Mutations in a minibinder against a Brassica carinata protein

The target was the No apical meristem-associated C-terminal domain-containing protein from Brassica carinata, possibly a single domain of it: MRQVKMSATSKDFHKLGKDSAAKKYRGILAKVKAQNEDVEKNHQAELQKYSISDQMELLDVMEQKGVSNFNIKEEKERLKEDLHLAEEKWSAIEVLHVDWYKLGESWMAKP

The starting design was a 71-residue minibinder: SSSSPLSAAQIAALERLVENADMFRGMKEFVAEKPAEGGGVVELTEEEMRAVRELFEQAREARRILIEEQQ

The site was mostly helical, with hydrophobic target residues such as L47, L58, V61 and M62 among charged ones, and a loop from G66 to F70. The binder met it with two helices and their connecting loop. All structures and binding changes here came from computation, not from laboratory measurement. Each variant was made from, and compared with, the best design so far, called the incumbent.

1. The variant with F to E at position 30 was predicted to bind on par with the incumbent, which stayed. In the first helix, F30 had packed against the target's F13, whereas glutamate found no lasting partner. That aromatic contact was apparently dispensable.

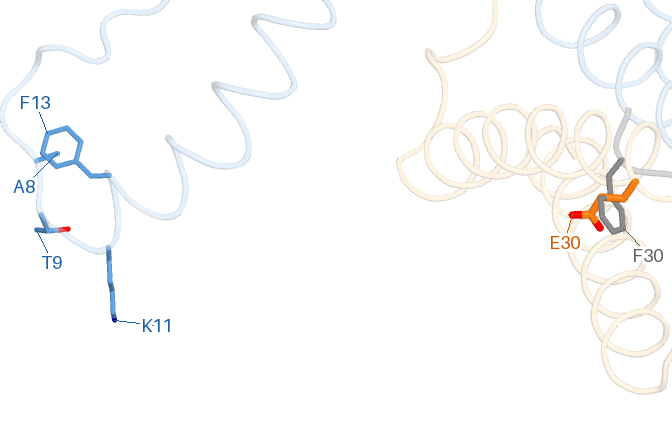
F to E at position 30 near target A8, T9, K11 and F13, with the old side chain gray, the new one orange and target residues blue. Throughout, dashed lines are the polar contacts of just the one model drawn; a bond that most other predictions lack is treated as absent in the text.

2. S to Y at position 1 with L to N at position 6 had no predicted effect and was not kept. In the N-terminal loop, neither residue at position 1 held on to the target. N6 traded leucine's packing on target E40 for hydrogen bonds to E40 and Q44, plausibly an even exchange.

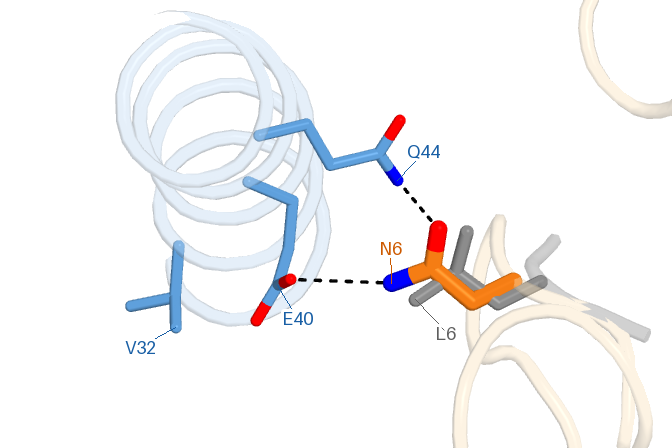
L to N at position 6, with target V32, E40 and Q44.

3. I to E at position 67 yielded a looser binder in the model and was dropped. In the second helix, I67 had rested on target Q48, L85 and K89, while glutamate only grazed K89. The binder's V42 also lost its backbone bond to target S68. Hydrophobic packing seemed more useful here than a charge opposite the lysine.

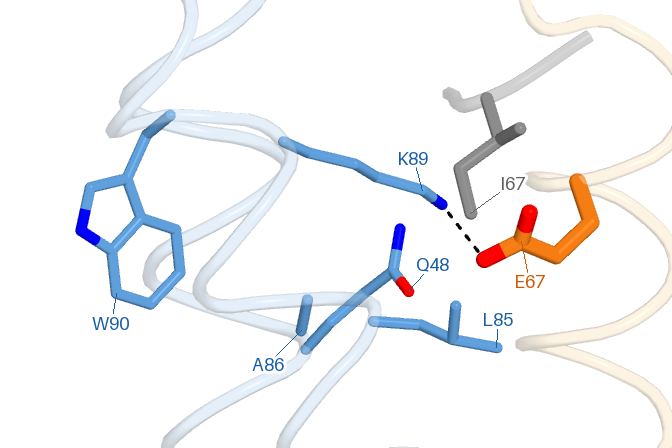
I to E at position 67, with target Q48, L85, K89 and W90.

4. E to P at position 33 was strongly unfavorable for predicted binding and was discarded. E33, ending the first helix, had only brushed target M6, yet the variant could not be placed reliably. Proline may have distorted the backbone between binder A32 and K34, both hydrogen-bonded to target K65.

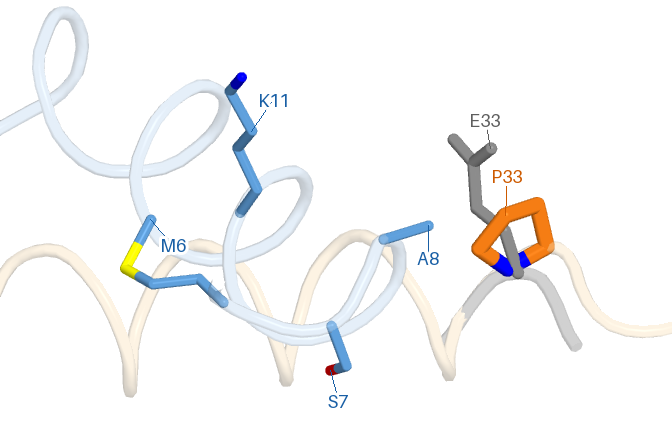
E to P at position 33, with target M6, S7, A8 and K11.

5. A to I at position 21 reduced the computed affinity and was not kept. Isoleucine preserved this first-helix position's packing on target Y25 and added S51. Other contacts formed along the helix, but the binder's loop lost backbone bonds to target K65 and S68 and packing on N69. The branched side chain may have shifted the binder at the loop's expense.

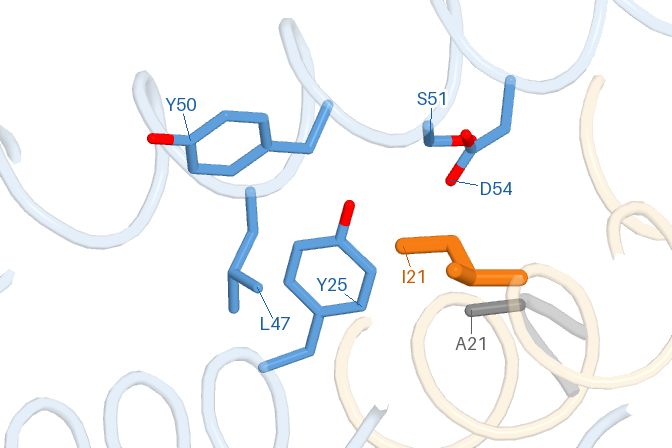
A to I at position 21, with target Y25, L47, Y50, S51 and D54.

6. F to L at position 56 with R to K at position 60 was a large predicted loss, leaving the incumbent in place. In the second helix, F56 had packed against target Q55, L58, L59 and E75, and R60 had formed salt bridges with E75 and D82. No dependable complex emerged. Losing the ring, the guanidinium group or both could have been responsible.

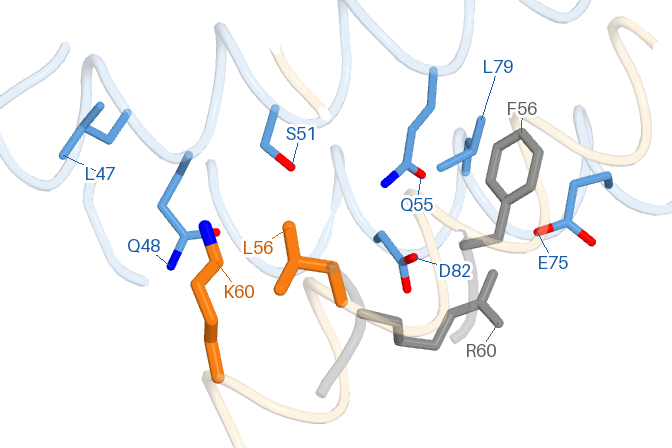
F to L at position 56 and R to K at position 60, overlaid on the earlier pose, with target Q55, E75, L79 and D82.

7. The variant with L to M at position 14 and R to A at position 25 was expected to bind more strongly and became the incumbent. Both mutations lay in the first helix. L14 had packed on target L29 and L47, and the more flexible methionine lay against Q44 and L47. A25 gave up arginine's hydrogen bond to target S20, while binder R63 gained packing on target S51. Neither mutation could be credited alone.

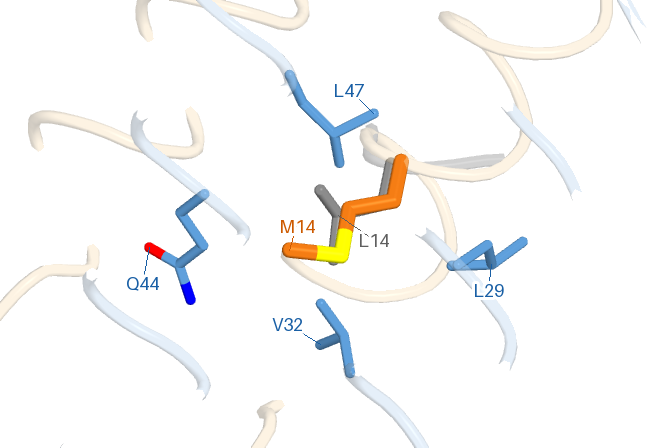
L to M at position 14, with target L29, V32, Q44 and L47.

8. E to S at position 33 had no predicted effect, so the incumbent stood. Both side chains only skimmed target K65. This suggested that the earlier proline result reflected backbone geometry rather than loss of the glutamate.

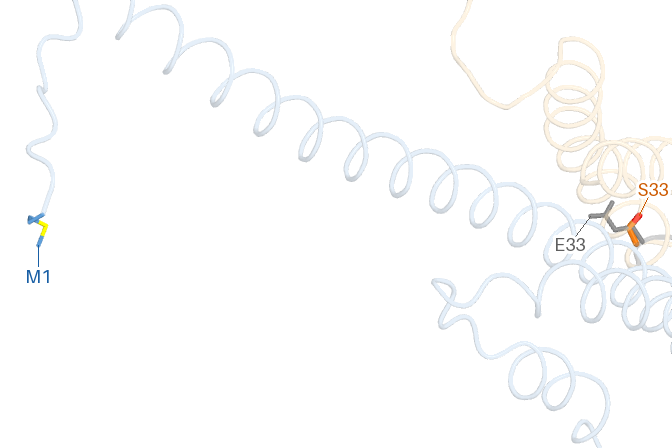
E to S at position 33, with target M1.

9. M to S at position 49 gave a looser modelled complex and was dropped. In the second helix, M49 had packed on target N69. Serine hydrogen-bonded to that residue's backbone instead, but binder V42 lost its backbone pairing with target S68, and E43 its packing on N69. A small polar residue probably supported the meeting of the two loops less well.

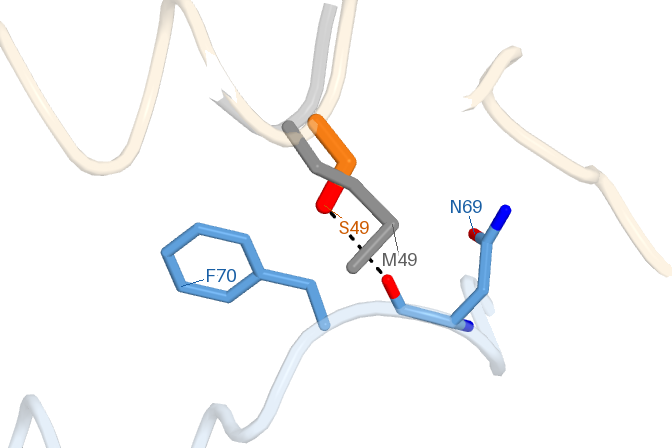
M to S at position 49, with target N69 and F70.

10. A to L at position 32 was strongly unfavorable for computed binding and was discarded. Near the end of the first helix, A32 had bonded through its backbone to target K65. With leucine no trustworthy arrangement was found, perhaps because this close approach left little room for bulk.

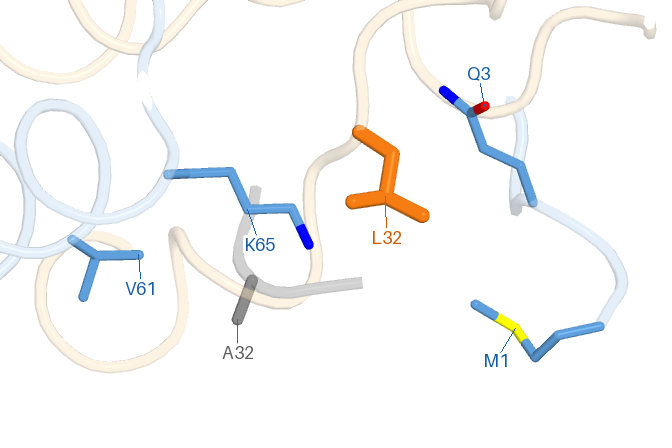
A to L at position 32, overlaid on the earlier pose, with target M1, Q3, V61 and K65.

11. E to K at position 57 lowered the predicted affinity and was not kept. The binder's E57, in the second helix, had formed a salt bridge with target R78 despite lying near E75. Lysine made no lasting contact, so the bridge seemingly outweighed the like-charge repulsion.

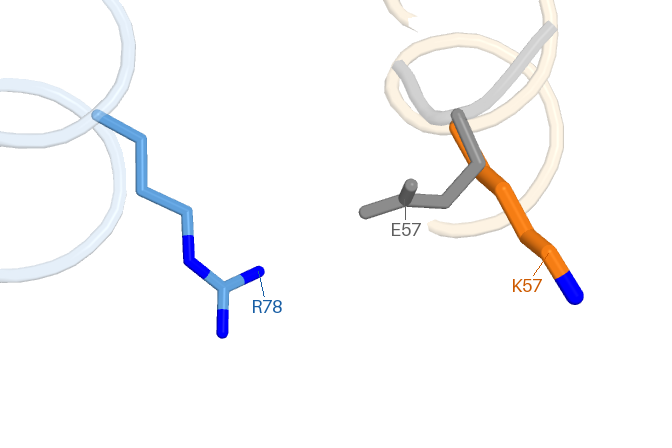
E to K at position 57, with target R78.

12. E to A at position 48 came out as a large loss for predicted binding and was discarded. E48, in the second helix, had no persistent target contact, and alanine came only faintly against target A8 and F13. The small contact changes elsewhere did not explain the drop.

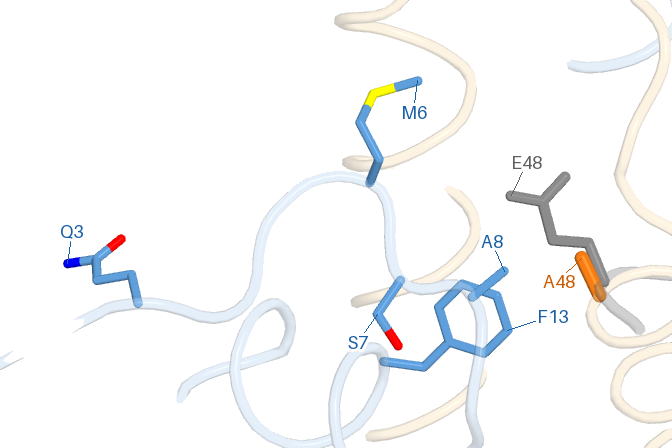
E to A at position 48, with target Q3, M6, S7, A8 and F13.

13. The variant with Q to M at position 70 was expected to match the incumbent, which stayed. Glutamine had been free of the target at the end of the second helix. Methionine packed on target K89, but this peripheral contact apparently added little.

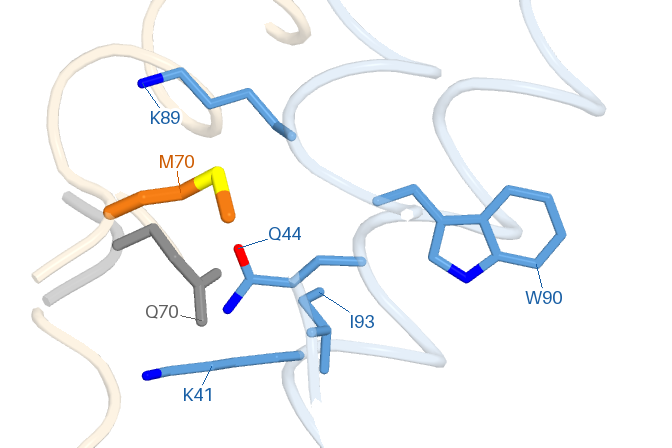
Q to M at position 70, with target K41, Q44, K89, W90 and I93.

14. V to E at position 31 was judged strongly unfavorable by the prediction and was dropped. In the first helix, V31 had nestled against target V61, M62 and K65. The variant had no reliable placement, consistent with the cost of burying a carboxylate in a largely hydrophobic patch.

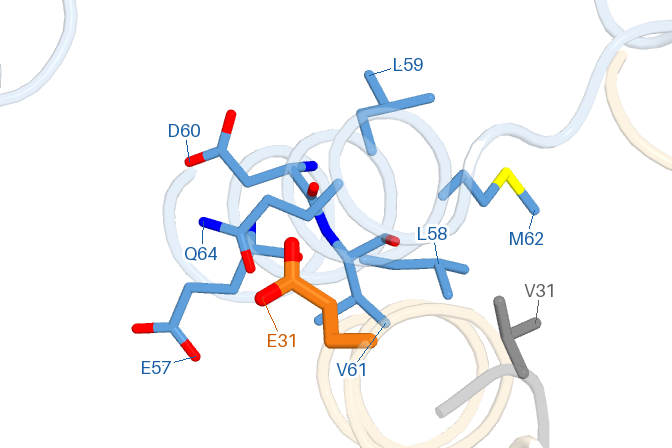
V to E at position 31, overlaid on the earlier pose, with target L58, V61 and M62 among the residues drawn.

15. E to Y at position 29 yielded a much looser binder in the model and was discarded. E29, in the first helix, had held no stable target contact, yet tyrosine left the complex uncertain. The contacts offered no explanation.

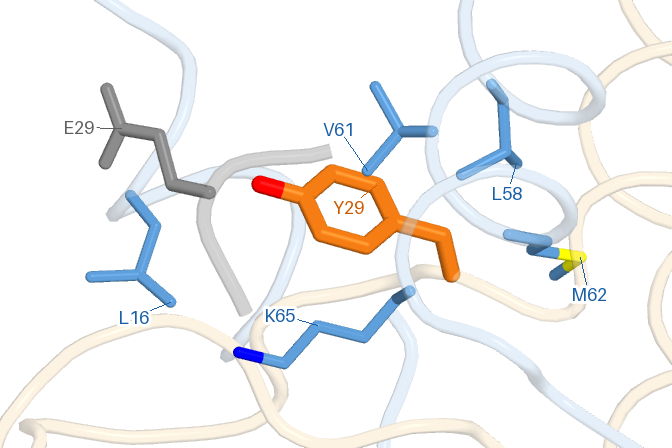
E to Y at position 29, overlaid on the earlier pose, with target L16, L58, V61, M62 and K65.

16. L to F at position 44 with F to L at position 56 was strongly unfavorable for predicted binding and was not kept. The loop's L44 had packed on target V67 and bonded through its backbone to N69, while F56 had lain against the patch around target L58 and L59. Again no credible complex resulted. Suspicion fell on the mutation shared with variant 6, although it was never tested alone.

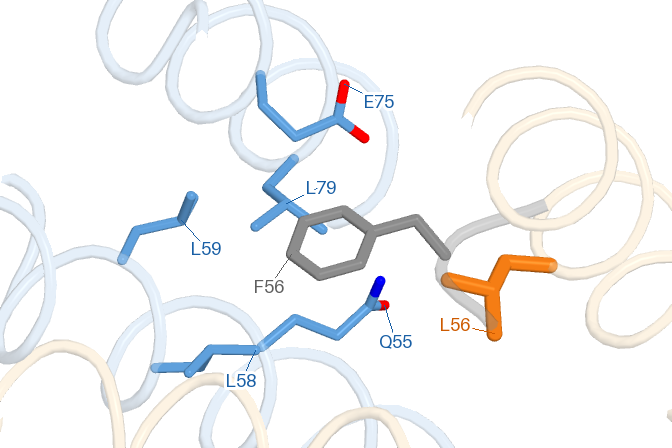
F to L at position 56, overlaid on the earlier pose, with target Q55, L58, L59, E75 and L79.

17. M to V at position 49 enhanced the computed affinity, and this variant became the incumbent. Packing moved from target N69 to F70, and binder I67 gained contact with target L85. Given the serine result, the position seemed to favor a compact hydrophobic group against the aromatic ring.

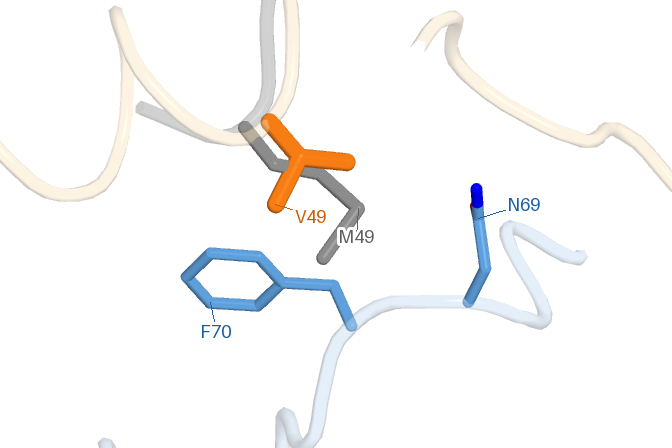
M to V at position 49, with target N69 and F70.

18. S to W at position 3 with R to I at position 53 was a predicted loss and was dropped. In the N-terminal loop, S3 had grazed target K33, N36 and E37, and tryptophan packed on E37. In the second helix, I53 packed on target F70, which arginine had only brushed, but binder V49 and F56 lost that ring. Isoleucine may have displaced better contacts, though the mutations were not separated.

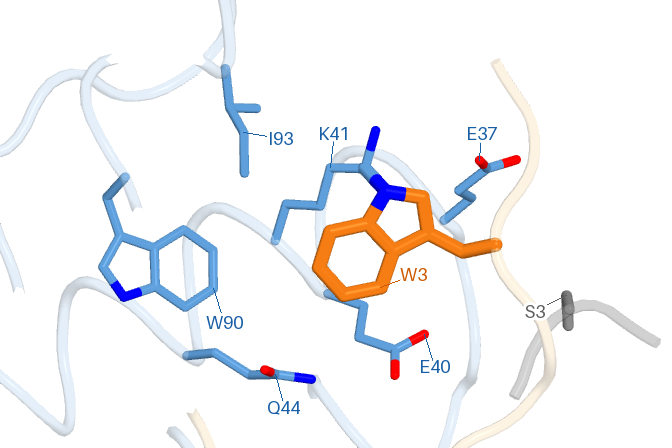
S to W at position 3, with the old binder overlaid on the new pose and target E37, E40, K41 and Q44 among the residues drawn.

19. The variant with A to R at position 21 was predicted to bind more strongly and became the incumbent. Alanine had scarcely reached target D54. Arginine formed a salt bridge with it and packed on Y50, while binder V52 gained packing on target M62. Unlike isoleucine, this long, flexible side chain could presumably reach a complementary charge without unsettling the loop.

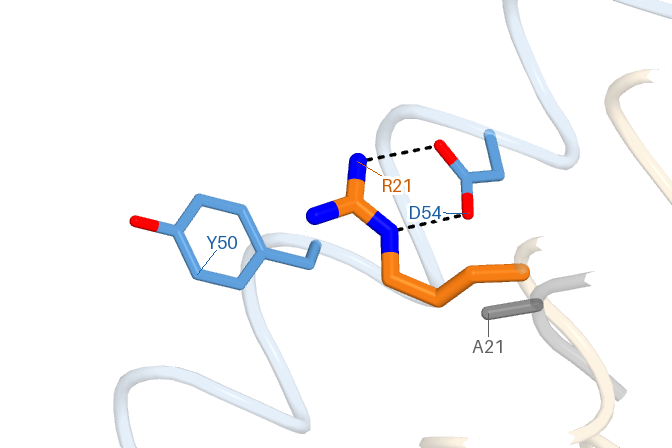
A to R at position 21, with target Y50 and D54.

The best design overall carried M14, R21, A25 and V49, and was predicted to bind far better than the start, with a confidently modelled interface: SSSSPLSAAQIAAMERLVENRDMFAGMKEFVAEKPAEGGGVVELTEEEVRAVRELFEQAREARRILIEEQQ

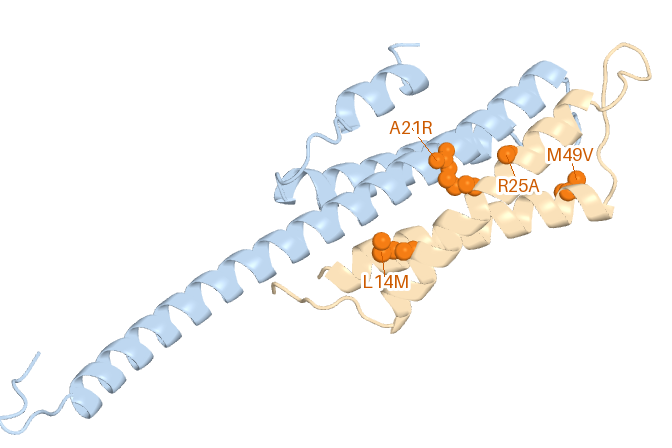
The final complex, with the target pale blue, the binder pale orange and side chains that differ from the start as orange spheres.

The predictions favored hydrophobic binder side chains at position 31 against target V61 and M62, at 49 against F70, and at 67 against L85 and K89. Phenylalanine at 56, against L58 and L59, looked worth preserving. M14 near target L47 was favored together with A25. Charge was favored where it had a partner: binder R21 with target D54, and binder E57, which had paired with target R78. The final model also held salt bridges from binder K28 to target E57, R60 to E75 and D82, and R63 to D82, though none was tested alone.

Backbone bonds from binder positions 32, 34, 42 and 44 to the target stretch from K65 to N69 also carried the modelled interface. Nearby, the predictions disfavored leucine at 32, proline at 33 and serine at 49. They also argued against glutamate at 31 or 67, isoleucine at 21 and lysine at 57. Binder E29 and E48 were best left alone despite having no lasting target contacts, while new contacts near the binder's ends brought no predicted gain.